Designing an antibody Fv against a Parcubacteria deaminase domain

The target is a CMP/dCMP-type deaminase domain-containing protein from the Parcubacteria group, possibly just one domain of it: MEYTNITEEDRELIDAATTVIQKNFLYGKHHVGSAVRSKSGKIYVGVHLESQNIDVCAEHVAMGMVVSNGEREFDSIVAITMWDVPKPTIILPCNTCRELINFYGPETWVILEINGGPKKCKAKDLITLA

The starting antibody has these VH and VL chains: VH: QVQLQESGPGLVKPSETLSLTCTVSGFKITNYDLHWVRQAPGKGLEWLGVIDTDGDTDYNTPFTSRLTISVDTSKNQFSLKLSSVTAADTAVYYCARGVESIMKHWGQGTLVTVSS VL: EIVLTQSPDFQSVTPKEKVTITCRASQSINQLLHWYQQKPDQSPKLLIKHADDLVSGIPSRFSGSGSGTDFTLTINSLEAEDAATYYCQQNFESPATFGQGTKLEIK

The predicted pose of the binder on its target:
Amino acid sequence: MEYTNITEEDRELIDAATTVIQKNFLYGKHHVGSAVRSKSGKIYVGVHLESQNIDVCAEHVAMGMVVSNGEREFDSIVAITMWDVPKPTIILPCNTCRELINFYGPETWVILEINGGPKKCKAKDLITLA
Amino acid sequence: QVQLQESGPGLVKPSETLSLTCTVSGFKITNYDLHWVRQAPGKGLEWLGVIDTDGDTDYNTPFTSRLTISVDTSKNQFSLKLSSVTAADTAVYYCARGVESIMKHWGQGTLVTVSS
Amino acid sequence: EIVLTQSPDFQSVTPKEKVTITCRASQSINQLLHWYQQKPDQSPKLLIKHADDLVSGIPSRFSGSGSGTDFTLTINSLEAEDAATYYCQQNFESPATFGQGTKLEIK
């Protein structure tokens, strides 16, 4: 797996995901924030929804906002957790999020944490890790 | 290269409308939150308001009746209008690009003096 | 509206010393506190975002800490070019607000 260094725009995306979860964190209900940049360059955010039987991933919410706003092409995505961590931390998308991202945009950049620093790889390459 | 630049009259008479334009390069204005911030001489920074990527505006409470922020997508510009100005509106006015109200990119500022 | 109160308002400091500036929020804002530097006749420059995240290209002598209501900006070895006014800013809720500023001068 080859990872690419992040850009200034990618840092802004990380900041957006961090802001949305820090603003909306609630123990037992909202633990993860996500940000998606569409191909047009707009940033959309989402927050994880917890229930007894169903968890809605923050990535699904953010991707849904892209589509709800009339866009279908994704550039980049990141997720930030505040669950059981000392500070907001980049997390890897779960299996269902990886499948969803790859289905809608295999060339989408996924930002993740590698060796203590943020890196990115394409969604299609992340699927093969699993 | 991301750049923002304020322009407009440096002198405005009391009771008239202060009108400024921010011209940007290096990005599409429809893709970012766009802010106006001002600073009275010798004083601190005061957030005036924002227009988001959907065109929705949010104004600081003292300005809700006097302030209009708008965009002109064809010119890649956004603007500020502040009506019914007084000497208290004399300030350096900044435009800024933000993500979630973290303002990393600022214009150089333009001084507007309200005087008869 | 969230009020940010900085301390001190003004400080005269010796080069190479450690400088600490505080910002107190009127309610918890988690880590949604950002620091700006403004030199005379210049626009503000973002230094630190989310309380402790140093912006790329800012010298490592700058650091931030805090969460909730109490936040600190630290300059570990002051340089002459650091003479400026420093502002904290919150984005936890609208309206965005700034602290009143802390002016640093070099002796």

The site centres on a helical stretch of the target, running from acidic E8, E12 and D15 through A16, T18 and T19 to Q22 and K23, with S40 to I43 alongside. Antibody residues carry a VH or VL label, and unlabelled residues belong to the target. Numbering is sequential along each chain. All structures and effects on binding here are computed, not measured. Each design is made from, and compared with, the best so far, called the reference.

What does VL N30S + VL H50R do? VL N30 hydrogen-bonds to the backbone of Q22, while VL H50 rests against D15 and T18 and hydrogen-bonds to T19.

Result: The predicted effect is strongly negative, and the starting antibody remains the reference. No reliable binding position emerges. Serine may be too short to reach Q22, or arginine too long to fit against the helix, but the pair cannot be separated.

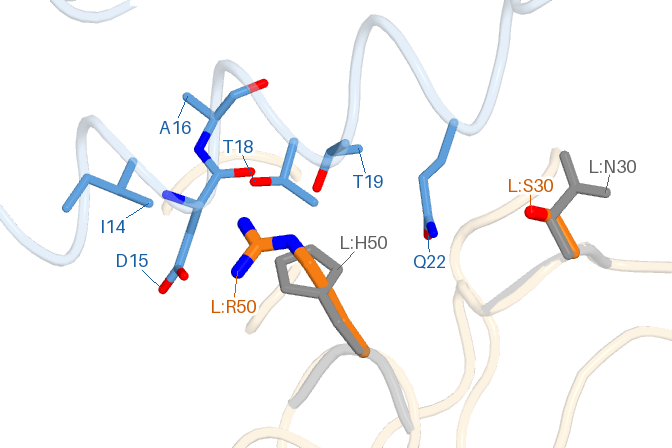
VL H50R + VL N30S is overlaid on the reference pose near D15, T18, T19 and Q22, with old side chains gray, new ones orange and target residues blue. Throughout, dashed lines are the polar contacts of just the one model drawn; the description keeps to bonds found in a majority of the models.

What about VH K104N + VL N91S? VH K104, in CDR-H3, forms a salt bridge with E8, and VL N91, in CDR-L3, only grazes T19 and K23.

Result: The predicted effect is positive, and this becomes the reference. VH N104 hydrogen-bonds to E12, and VL S91 just brushes K23. Elsewhere, VH Y32 gains a hydrogen bond to E12, VH H105 gains one to E8, and VL Q31 settles against Q22. This wider polar network may outweigh the lost salt bridge, though neither mutation can be credited alone.

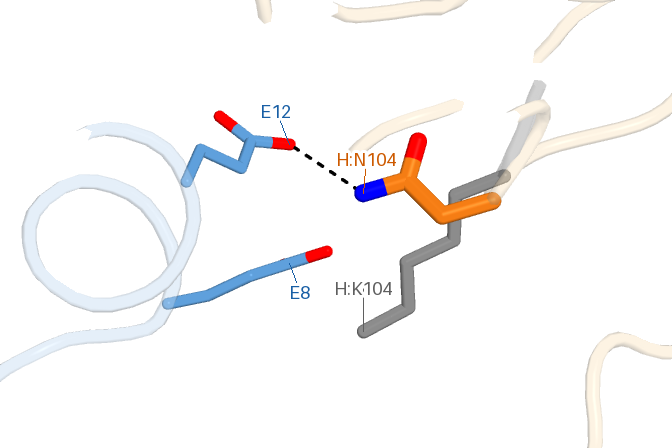
VH K104N is shown with E8 and E12.

How does VL K49E fare? This framework lysine lies against D15 and forms a salt bridge with it.

Result: The mutation has a strongly negative predicted effect and is dropped. The antibody cannot be placed with confidence, probably because an attraction to D15 has become a repulsion, where VL D53 already brings negative charge close.

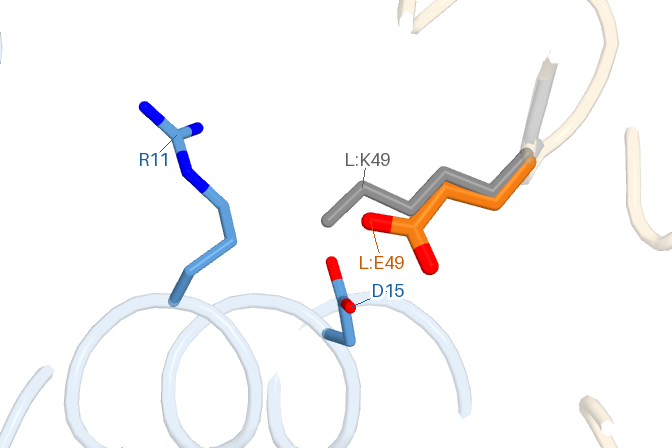
VL K49E is overlaid on the reference pose beside R11 and D15.

What happens with VH Y32A? The CDR-H1 tyrosine leans on E12 and hydrogen-bonds to it.

Result: The predicted effect is large and negative, so the tyrosine stays. No dependable complex is modelled. Alanine has neither ring nor hydroxyl, and likely leaves a gap beside E12.

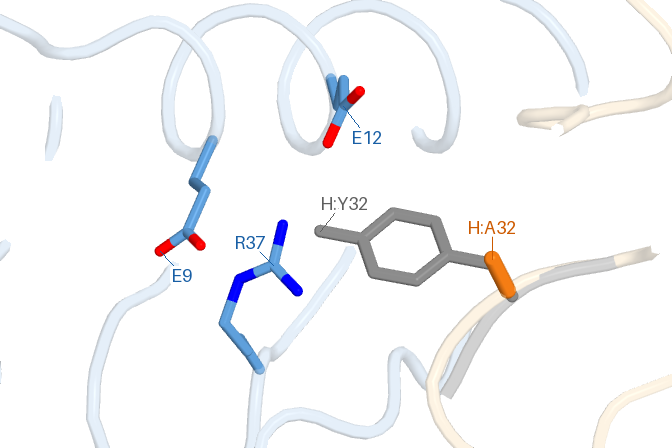
VH Y32A is overlaid on the reference pose near E9, E12 and R37.

And VH H105Y? This CDR-H3 histidine sits against E8 and makes a hydrogen bond with it.

Result: The predicted effect is neutral, and the reference stands. The tyrosine only skims E8 and E12, which suggests that the histidine's hydrogen bond is dispensable here.

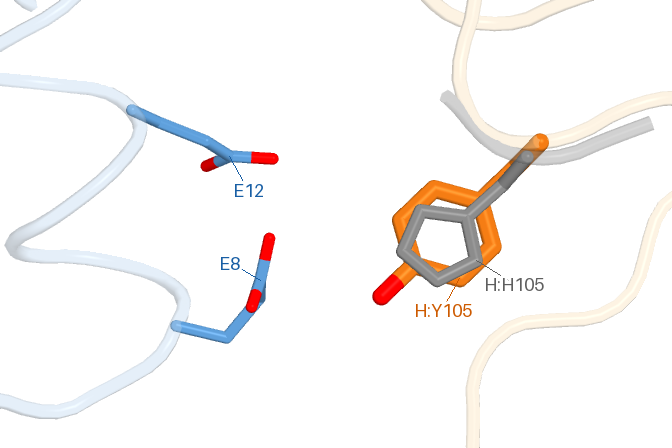
VH H105Y appears beside E8 and E12.

What does VL H50L do? The histidine, in CDR-L2, contacts D15 and T18 and hydrogen-bonds to T19.

Result: With a positive predicted effect, this design becomes the reference. Leucine keeps the packing against D15 and T18 without the bond to T19. VH I102 now meets D15 and VH N104 hydrogen-bonds to E8, while VL Q31 loses its backbone hydrogen bond to Q22. A snug fit seems to matter more than polarity at this position.

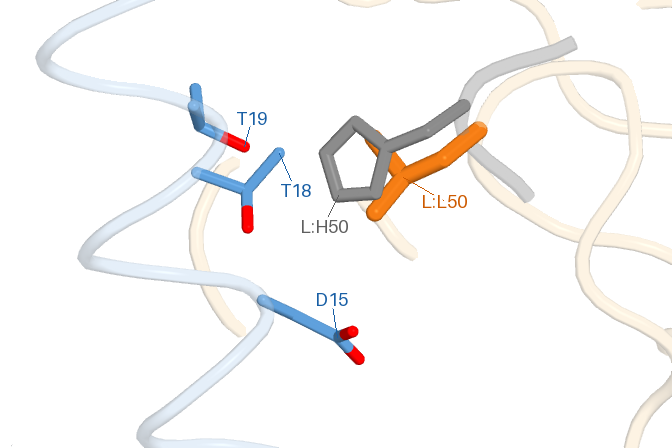
VL H50L is shown against D15, T18 and T19.

What comes of VH Y32M + VH H105L? In the current reference, VH Y32 only lightly touches E9, E12 and R37, and VH H105 hydrogen-bonds to E8.

Result: The predicted effect is strongly negative, and neither mutation is kept. VH M32 grazes E12, and VH L105 has no lasting contact. VH D54 gains a salt bridge to K42, but VH V99 loses its packing on I43, VH I102 its packing on D15, and VH N104 its bond to E8. The original rings may help hold CDR-H3 in position.

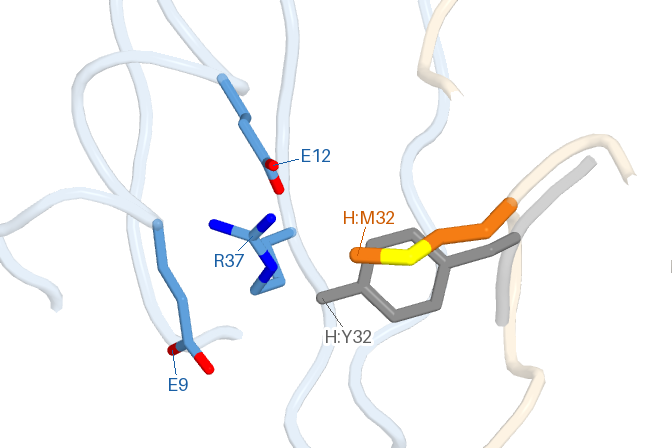
VH Y32M is shown with E9, E12 and R37.

How about VH N31A + VL N30Y? Both asparagines hydrogen-bond to target backbone, VH N31 at S40 and VL N30 at Q22. VH N31 also lies against G41 and K42.

Result: The pair has a large negative predicted effect and is set aside, with no trustworthy pose. Alanine's side chain cannot hydrogen-bond and tyrosine may be too bulky, so either or both could be responsible.

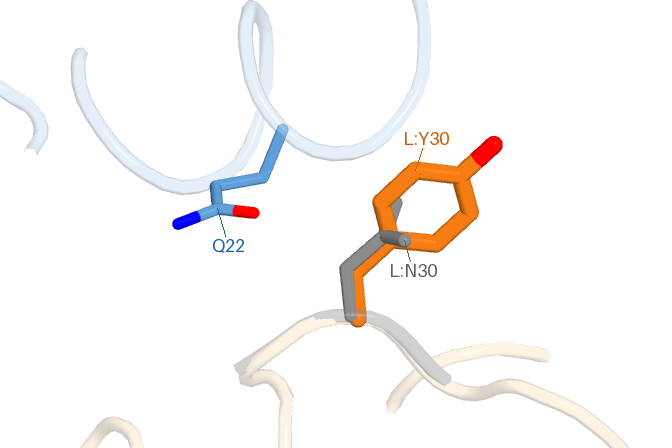
VL N30Y is overlaid on the reference pose next to Q22.

What follows from VH R97W? This arginine, at the base of CDR-H3, forms a salt bridge with E12.

Result: The predicted effect is strongly negative, and arginine is retained. The model finds no convincing placement. Tryptophan removes a charge that complements the acidic patch, and its rigid bulk may also distort the loop.

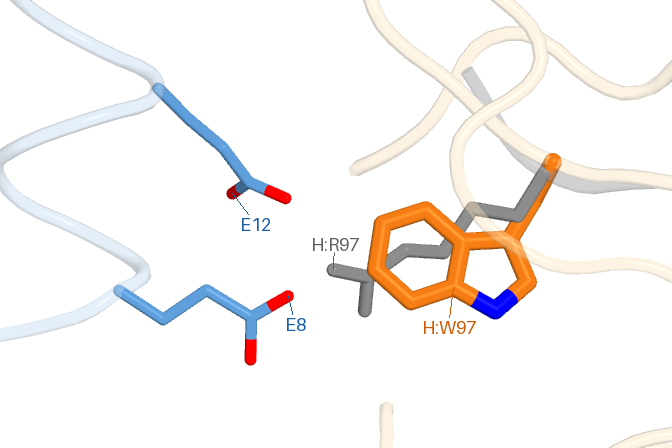
VH R97W is overlaid on the reference pose near E8 and E12.

What does VH N104R + VL Q31T bring? VH N104 hydrogen-bonds to E8 and E12, and VL Q31, in CDR-L1, to Q22.

Result: The predicted effect is negligible, leaving the reference unchanged. VH R104 forms a salt bridge with E8, and VL T31 still hydrogen-bonds to Q22. Both positions appear to accept other polar partners, although opposing effects could be cancelling.

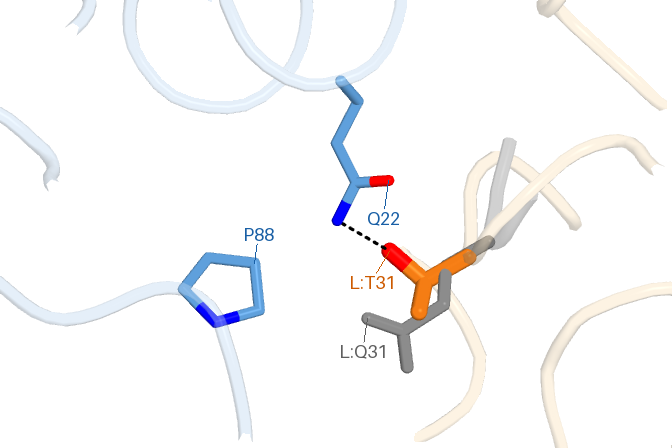
VL Q31T appears with Q22 and P88.

How does VH E100A fare? The CDR-H3 glutamate presses against A16 and T19.

Result: Here the predicted effect is positive, and the mutation joins the reference. Alanine keeps the contact with T19, and VL Q31 regains its backbone hydrogen bond to Q22. The glutamate had no salt bridge, so removing its bulk and its charge near D15 plausibly eases the fit against the helix.

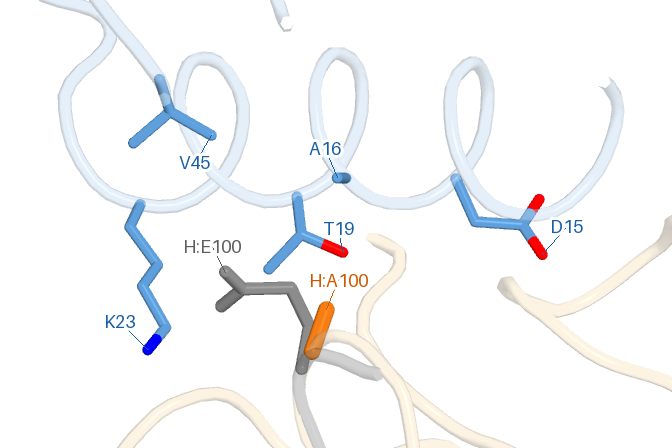
VH E100A is shown among D15, A16, T19, K23 and V45.

What about VL K49W? The lysine still rests on D15 and pairs with its charge.

Result: A strongly negative predicted effect rules this design out, and its binding position is uncertain. Since glutamate and tryptophan both fare badly here, the positive charge facing D15 is probably what counts.

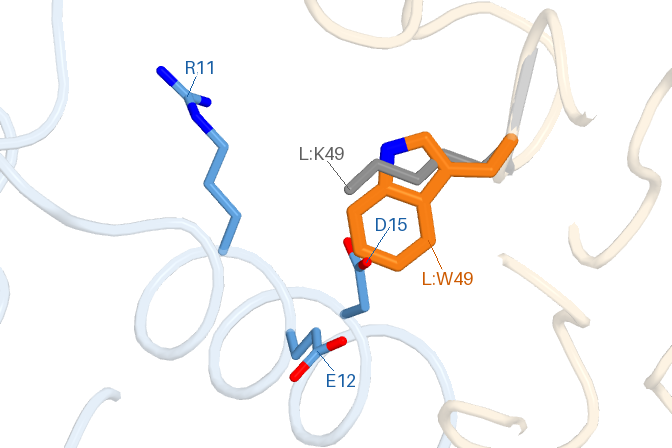
VL K49W is overlaid on the reference pose near R11, E12 and D15.

What happens with VH I102F + VL Q31Y? VH I102, in CDR-H3, touches D15, and VL Q31 makes both backbone and side-chain hydrogen bonds with Q22.

Result: The predicted effect is negative, and the reference holds. VH F102 still touches D15. VL Y31 keeps the backbone bond, lies against Q22 and P88, and hydrogen-bonds to the backbone of P86, while VH Y32 gains packing on E12. The side-chain bond to Q22 is gone, however, as is the bond from VH N104 to E8. The added contacts apparently do not repay these losses.

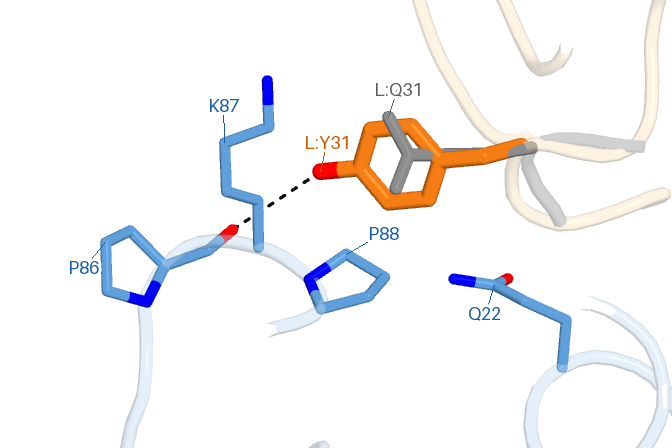
VL Q31Y is shown with Q22, P86, K87 and P88.

And VH A100L? The alanine sits against T19.

Result: Leucine has a negative predicted effect, so alanine stays. It reaches both A16 and T19, while VH Y32 gains packing on E12 and VH V99 on A16. Yet VH R97 loses a salt bridge to E8, VH N104 its hydrogen bond to E8, and VH I102 its contact with D15. Alanine outperforms both glutamate and leucine, suggesting that small size matters, beyond the removal of charge.

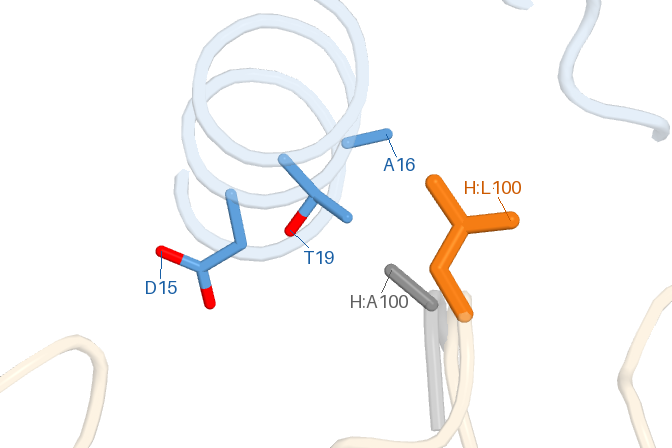
VH A100L appears beside D15, A16 and T19.

What does VH V99N + VL F92E do? VH V99, in CDR-H3, nestles against E12 and I43, while VL F92, in CDR-L3, has only glancing contact with Q22 and K23.

Result: The predicted effect is strongly negative, and both mutations are discarded. No reliable complex emerges. Putting a polar amide against nonpolar I43 may be costly, but exchanging a ring for an acid could also contribute.

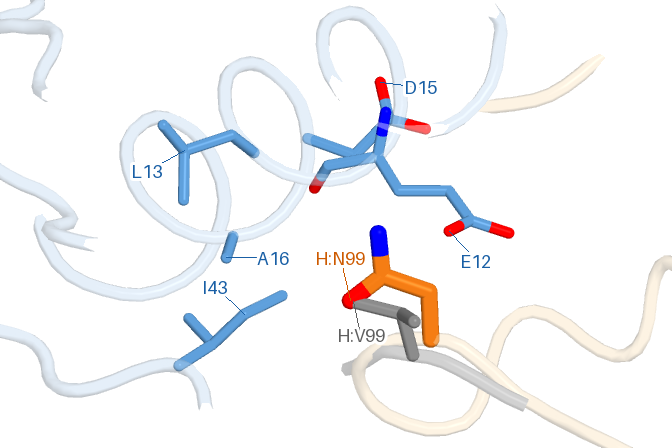
VH V99N is overlaid on the reference pose near E12, A16 and I43.

How does VH K28I fare? This CDR-H1 lysine scarcely reaches S40.

Result: The predicted effect is neutral, and the reference is kept. Isoleucine touches S40 just as faintly, so the position probably lies too near the rim to matter much.

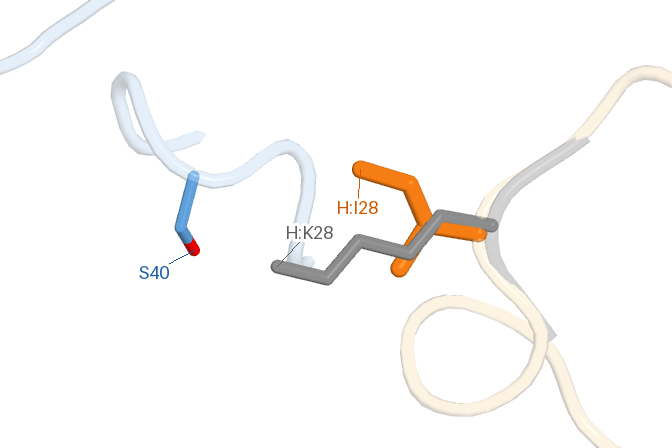
VH K28I is shown next to S40.

The best design overall carries VH E100A + VH K104N + VL H50L + VL N91S. Relative to the start, the predicted effect is strongly positive, and the interface is modelled with confidence. Its sequences are: VH: QVQLQESGPGLVKPSETLSLTCTVSGFKITNYDLHWVRQAPGKGLEWLGVIDTDGDTDYNTPFTSRLTISVDTSKNQFSLKLSSVTAADTAVYYCARGVASIMNHWGQGTLVTVSS VL: EIVLTQSPDFQSVTPKEKVTITCRASQSINQLLHWYQQKPDQSPKLLIKLADDLVSGIPSRFSGSGSGTDFTLTINSLEAEDAATYYCQQSFESPATFGQGTKLEIK

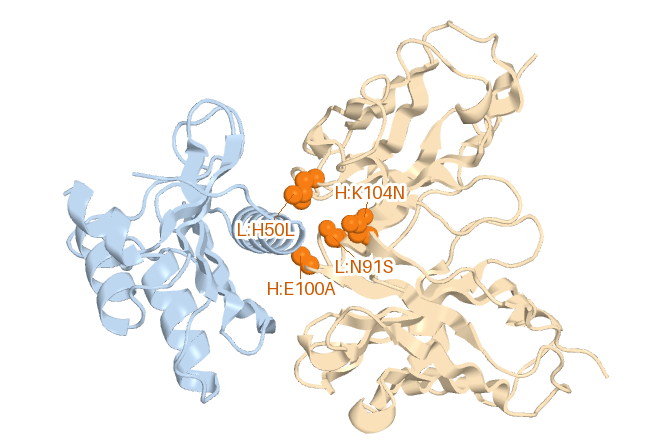
The whole final complex shows the target in pale blue and the antibody in pale orange, with side chains that differ from the start as orange spheres.

What does this target want from a binder? At the acidic end of the helix, the predictions favor positive charges and hydrogen-bond donors: VL K49 against D15, VH R97 against E8 and E12, and VH Y32 beside E12. VH N104 and VH H105 add bonds to E8 but seem more adaptable.

Along the middle of the helix, they favor nonpolar side chains of modest size: alanine at VH 100 against T19 and leucine at VL 50 against D15 and T18. They also favor keeping VH V99 on I43, VH I102 on D15, and the polar edge contacts of VH N31 with S40 and of VL N30 and VL Q31 with Q22, though these positions were changed only in paired mutations.

The predictions argue against an acid or a large ring at VL 49, tryptophan at VH 97, losing the ring at VH 32, and extra bulk at VH 100. A larger side chain can touch more of this target and still lower predicted binding.